# Mutating a minibinder against a nuclear transport factor 2 family protein

Our target was a bacterial protein of the nuclear transport factor 2 family, or possibly one domain of it. The site was a surface formed by helices, strands and the loops beside them.

Target sequence: MQEQQARQDIDALLKTYFDGLYHGDPARLREVFHPQAQLFGEVRGAPYQNTVDGWLNAVASRPSPQAKGESFQMETLEVQLHNQIAYVRAHCPMLGFNYFDYLALMHNGERWLITNKLFTHVDA

We began with a helical minibinder of 93 residues: SEEARRRAAARAEALRAMRENQRRASALEARLAKAGSGSGEDRELRRQLKELNRRFLEQLEEIARKHGLEPPEVTEEELENGDLFLLIEKFFA

Here is the predicted structure of the unmutated complex.
Amino acid sequence: MQEQQARQDIDALLKTYFDGLYHGDPARLREVFHPQAQLFGEVRGAPYQNTVDGWLNAVASRPSPQAKGESFQMETLEVQLHNQIAYVRAHCPMLGFNYFDYLALMHNGERWLITNKLFTHVDA
Amino acid sequence: SEEARRRAAARAEALRAMRENQRRASALEARLAKAGSGSGEDRELRRQLKELNRRFLEQLEEIARKHGLEPPEVTEEELENGDLFLLIEKFFA
Repeated sequence: MQEQQARQDIDALLKTYFDGLYHGDPARLREVFHPQAQLFGEVRGAPYQNTVDGWLNAVASRPSPQAKGESFQMETLEVQLHNQIAYVRAHCPMLGFNYFDYLALMHNGERWLITNKLFTHVDA
Repeated sequence: SEEARRRAAARAEALRAMRENQRRASALEARLAKAGSGSGEDRELRRQLKELNRRFLEQLEEIARKHGLEPPEVTEEELENGDLFLLIEKFFA
């Protein structure tokens, strides 16, 4: 796999991820997550753990940033790519929280997928 | 402590109940993935997911009382968030 092509594919994945968050769209988010991916982090000081299914159910059951009239503010901060794996830092302000996401990515031989999401939020 | 033991047991039971709830919610999500965004079907399926979350809240209240714990108050905003792990943490952390 060419490194420049891999970076372009990761950028496309991140666009789908951010669009999925902004629109509250489980189908788009499911496209970029490994089905066995794990989500860890903290929300309001409490430890958080979920599966993709559980997290997407929450995404589907709440108003999206788009539905609430929020501006799109998600952005990539850093991408570190080595062969078939990557690590991404992202800033995802939404729904009243100033989220920071660390995403672990893996190429499965066909496409890039998120295998882990580690996140927190900080005061703005 | 004895309360910490009751909280841990209640949390374990709540996590098992959440996995069953997630199975039902995932069936609704699969249908939602085929619905047009903003459609009448999209809105109805999202309403049913919210109803599953409300039923899960009632289940957490029953689990808390079963283990001798006082259920906390849950705001409409917290329930609307839809994240069942956050509810479990509020009840039993």

Every structure and binding effect here was computed, and none was measured. Each candidate carried one mutation and was compared with the best design so far, the incumbent, from which it was made. All mutations were in the binder.

## E80V

E80V, in helix 3, was predicted to leave binding about the same. Glutamate had rested against target P63, and valine did likewise, suggesting that this contact needed no charge. The starting design remained the incumbent.

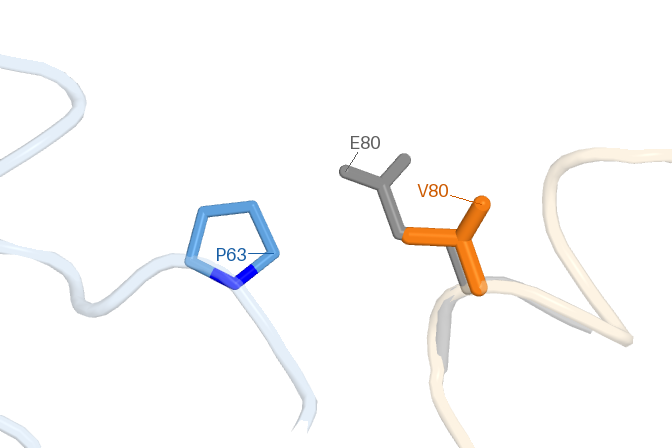
E80V beside target P63, with the old side chain gray, the new one orange and the target's residues blue. Here and below, any dashes link polar atoms that lie close in one sampled model; a bond that most other predictions lack is treated as absent in the text.

## E80F

At the same position, E80F diminished predicted binding and was dropped. No reliable pose emerged, so we could only suspect that the ring was too bulky for the spot beside target P63.

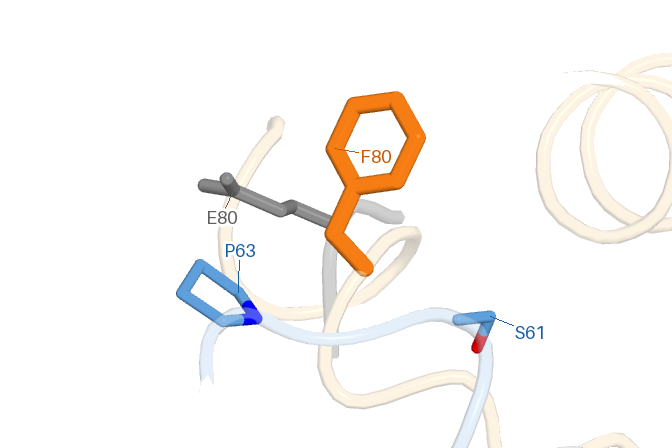
E80F with target S61 and P63.

## D83L

D83L, in the loop before helix 4, was predicted to diminish binding. Aspartate had hydrogen-bonded to target Y48 and packed against Y48 and A58. The candidate's pose was uncertain, but a leucine side chain could not have supplied that bond. Aspartate stayed.

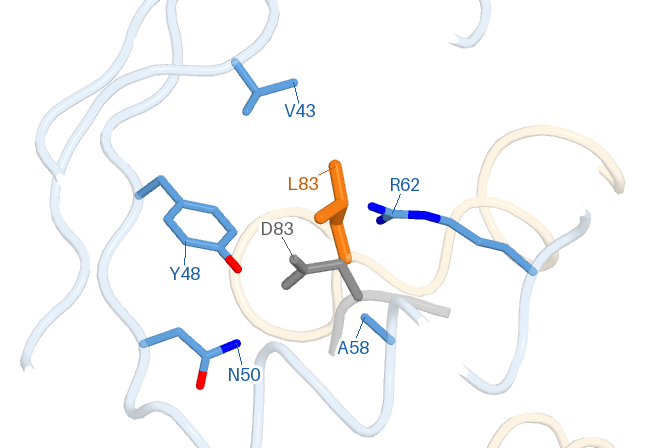
D83L laid onto the earlier design's pose, with target Y48 and A58 among its neighbours.

## L49S

With L49S, in helix 2, predicted binding hardly moved, and the incumbent held. Leucine had lain against target A60 and S61. The serine variant could not be placed reliably, though the outcome hinted that this packing contributed little here.

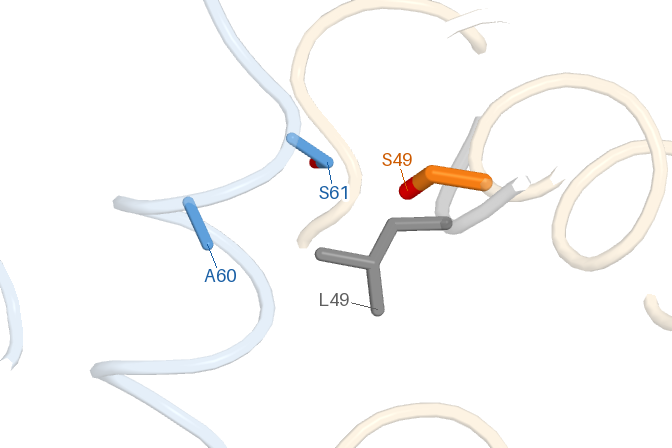
L49S with target A60 and S61.

## N81A

N81A, in helix 3, made no clear difference to predicted binding and was not kept. Both asparagine and alanine only grazed target A58, S61 and R62. Binder D83 lost its packing on target A58, at no evident cost.

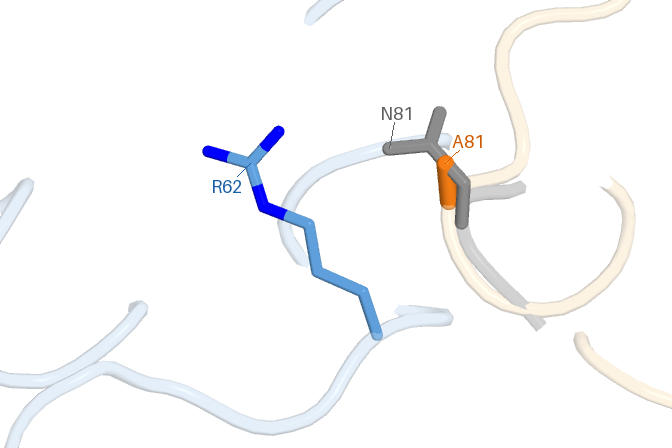
N81A beside target R62.

## S26H

In helix 1, S26H was predicted to diminish binding and was set aside. Serine had just brushed target D53 and N57. Histidine may have crowded them, but there was no dependable structure to confirm it.

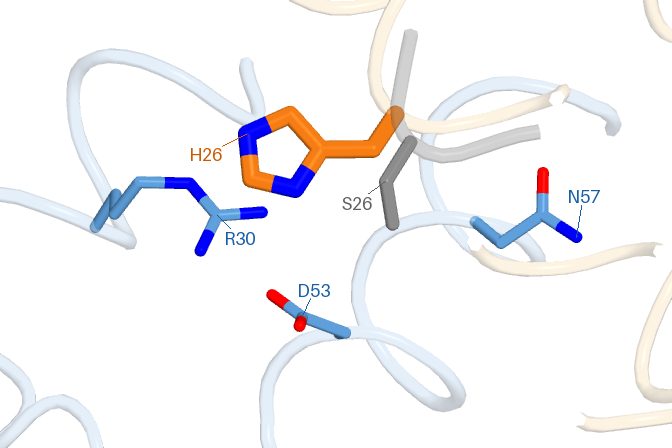
S26H with target R30, D53 and N57.

## E29L

E29L, a turn further along helix 1, was predicted to boost binding greatly. Glutamate had packed against target P26 and formed a salt bridge with R30. Leucine gave up the bridge and settled against target P26, D53 and L56, suggesting that this patch favored nonpolar packing over an ion pair.

The neighbours shifted too. Binder Q22 now packed against target D53 and hydrogen-bonded to its backbone, binder S26 gained a hydrogen bond to the same residue, and binder A25 came away from target N57. This candidate became the incumbent.

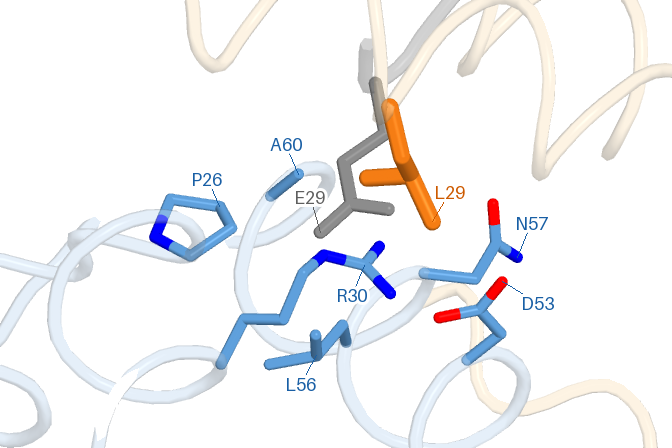
E29L with target P26, R30, D53 and L56 among the surrounding residues.

## Q22R

Q22R, also in helix 1, diminished predicted binding. Arginine hydrogen-bonded to target N50 but abandoned glutamine's packing and backbone bond with target D53, while binder L49 lost contact with target N57 and A60. The new bond apparently did not repay those losses, and glutamine stayed.

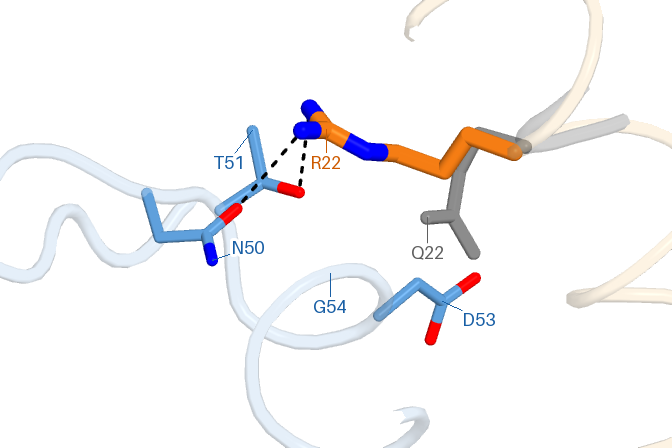
Q22R with target N50, T51, D53 and G54.

## S37R

Predicted binding was essentially unchanged by S37R, in the loop after helix 1. Serine had made no lasting contact. Arginine formed a salt bridge with target D25 but also approached the positive target R28, so attraction and repulsion may have cancelled. The incumbent held.

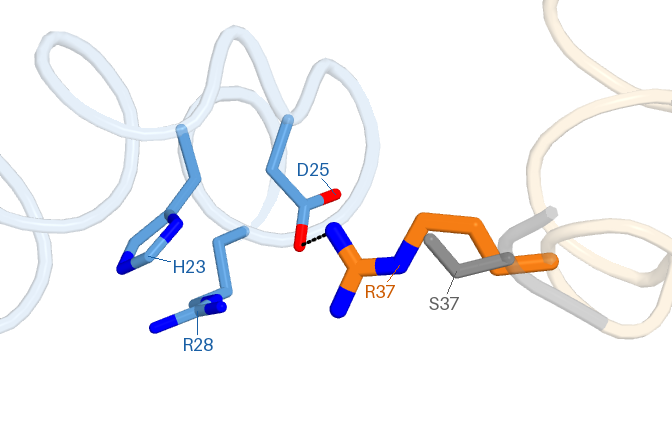
S37R with target H23, D25 and R28.

## K50R

K50R, in helix 2, was predicted to boost binding. In the incumbent, lysine had scarcely reached target S61, whereas arginine packed against it and hydrogen-bonded to its backbone. Since the charge was conserved, the gain probably came from arginine's reach and broad guanidinium group. K50R was carried forward with E29L.

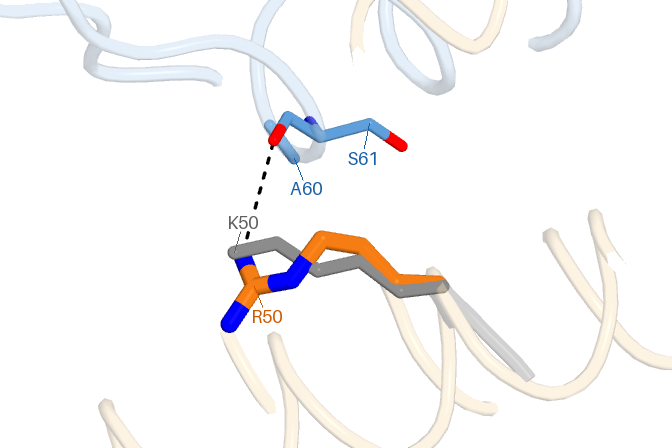
K50R with target A60 and S61.

## N53Y

N53Y, in helix 2, sharply diminished predicted binding and was rejected. Asparagine had hydrogen-bonded to target N57 and S61, while tyrosine found no stable partner. Binder Q22 also let go of target D53, and binder L49 of target N57, although binder A25 and L29 gained packing on N57. A compact amide seemed to suit this spot far better than a ring.

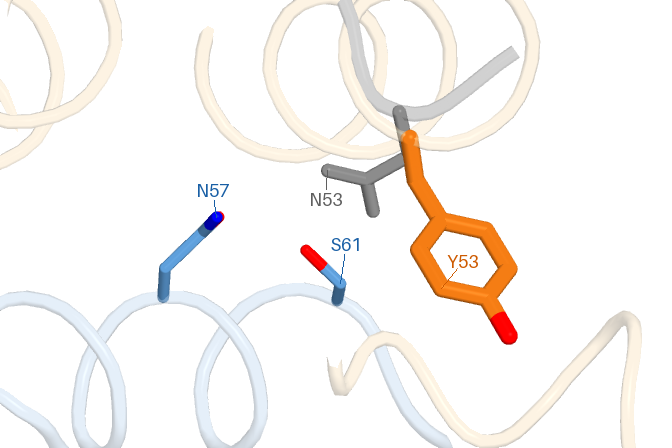
N53Y with target N57 and S61.

## D83H

Back in the loop before helix 4, D83H was predicted to diminish binding. Histidine kept the hydrogen bond to target Y48 and the packing on Y48 and A58, so its own contacts did not explain the result. The cost may have lain elsewhere: binder L49 left target N57 and A60, and binder G82 lost its backbone bond to N57, despite some new packing from helix 1. Aspartate stayed.

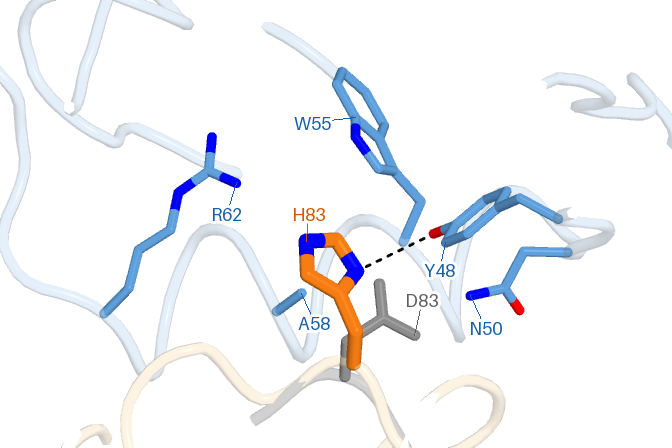
D83H with target Y48, N50, W55, A58 and R62.

## L49E

L49E, in helix 2, was predicted to diminish binding greatly and was discarded. In this incumbent, leucine lay against target N57 and A60. The candidate had no trustworthy pose, but partly burying a charge there would plausibly have cost more than the neutral serine tried earlier.

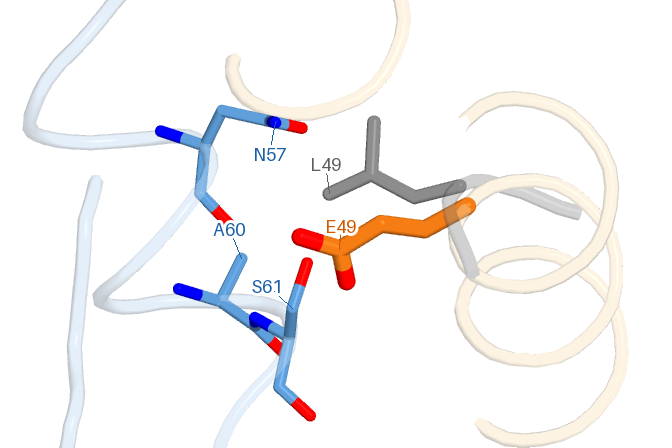
L49E laid onto the earlier design's pose, with target N57, A60 and S61.

## L29Y

Predicted binding was greatly diminished by L29Y, in helix 1. Leucine had packed against target P26 and L56. Tyrosine kept L56 but left P26, touching target A60 and hydrogen-bonding to the backbone of N57. Binder L49 lost target N57, while binder F85 gained target Q49. The ring was probably too large for leucine's niche, and the incumbent held.

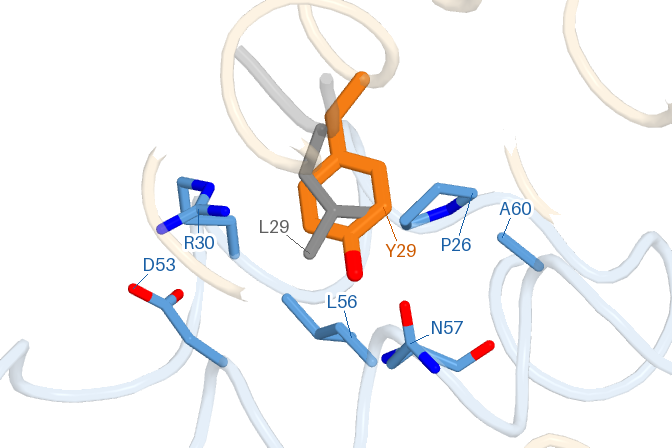
L29Y with target P26, L56, N57 and A60 among its neighbours.

## L49F

L49F diminished predicted binding and was not kept. Phenylalanine retained leucine's packing from helix 2 onto target N57 and A60, and added S61. However, binder N53 and G82 both lost hydrogen bonds to target N57, so the extra bulk seemed to disturb more than it contributed.

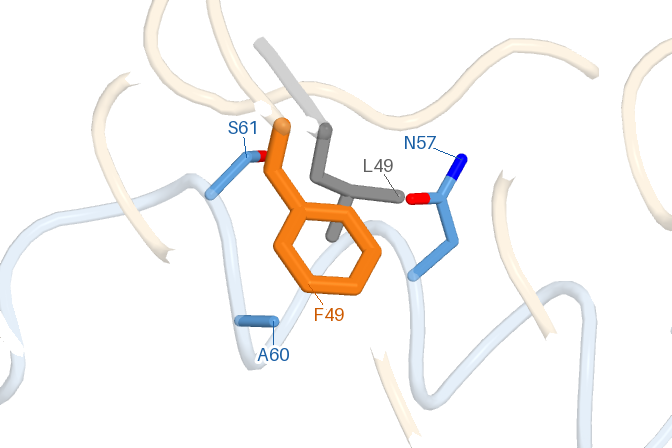
L49F with target N57, A60 and S61.

## N81E

N81E, in helix 3, was predicted to boost binding. Where asparagine had only skimmed target A58, S61 and R62, glutamate formed a salt bridge with target R44. Alanine had made no difference here, which pointed to the new ion pair as the source of the gain. This candidate became the incumbent.

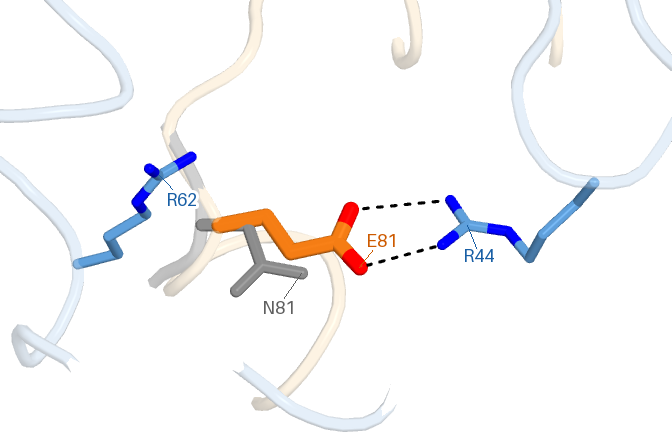
N81E with target R44 and R62.

## L86A

In helix 4, L86A severely diminished predicted binding. Leucine had packed against target V43 and Y48, and alanine held on to neither. Binder D83 also lost its hydrogen bond to target Y48, and binder L49 and G82 lost target N57, though binder L29 gained it. Leucine, which appeared to anchor this region, stayed.

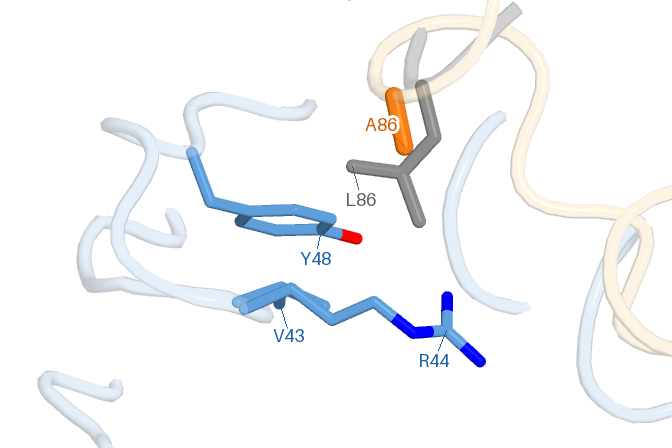
L86A with target V43, R44 and Y48.

## E81Q

E81Q, in helix 3, was predicted to diminish binding. Glutamine, similar in size but neutral, lost the salt bridge and only brushed target R44, A58, R62 and F97. That strengthened the case that the charge mattered, and glutamate was retained.

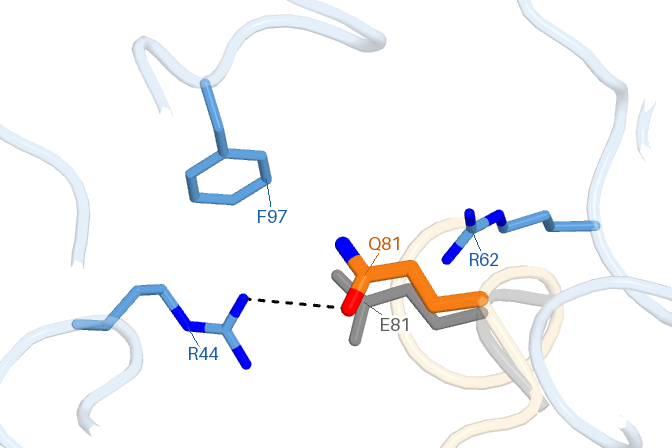
E81Q with target R44, R62 and F97.

## K34E

K34E, in helix 1, left predicted binding about where it was. Neither side chain made a lasting contact with the target, which probably explained why reversing the charge mattered so little. The incumbent stood.

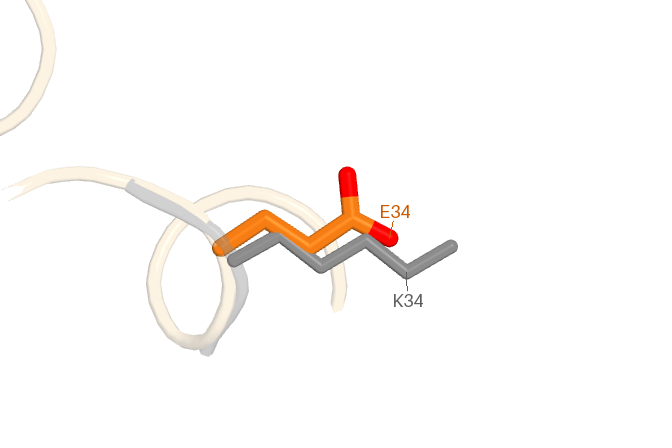
K34E, with no target residue close enough to be drawn.

## E29L, K50R and N81E together

The best design carried E29L, K50R and N81E. Together they were predicted to boost binding greatly over the start, and the interface was modelled with confidence.

Final sequence: SEEARRRAAARAEALRAMRENQRRASALLARLAKAGSGSGEDRELRRQLRELNRRFLEQLEEIARKHGLEPPEVTEEELEEGDLFLLIEKFFA

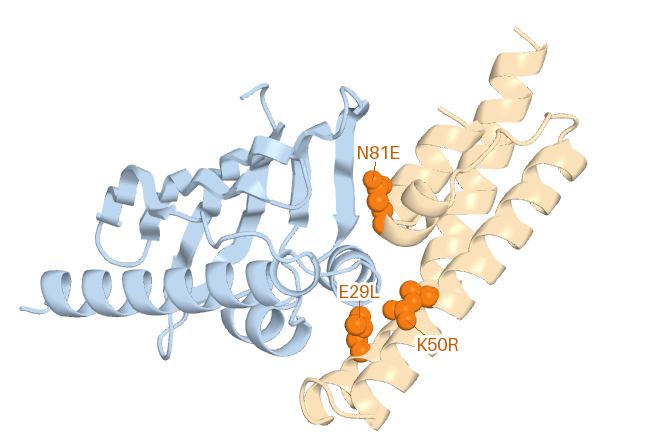
The final complex, with the target pale blue, the binder pale orange and the side chains that differ from the start as orange spheres.

So what did this target want from a binder? The predictions favored leucine at binder position 29, against target P26 and L56, and at position 86, against target V43 and Y48. They also favored polar side chains in particular places: binder Q22 and S26 at target D53, binder N53 at target N57 and S61, and binder D83 at target Y48. Arginine was preferred at binder position 50, where packing on target S61 persisted in the final model although the backbone bond did not. Position 81 did best with a negative charge facing target R44. Binder L32, R46, G82 and F85 also made contacts, but were never varied.

The predictions argued against larger side chains at binder positions 22, 26, 29, 49, 53 and 80, a negative charge at 49, leucine or histidine at 83, and trimming 86 to alanine. Overall, they favored side chains that fitted their own patch while leaving their neighbours' hydrogen bonds and packing intact, especially around target N57.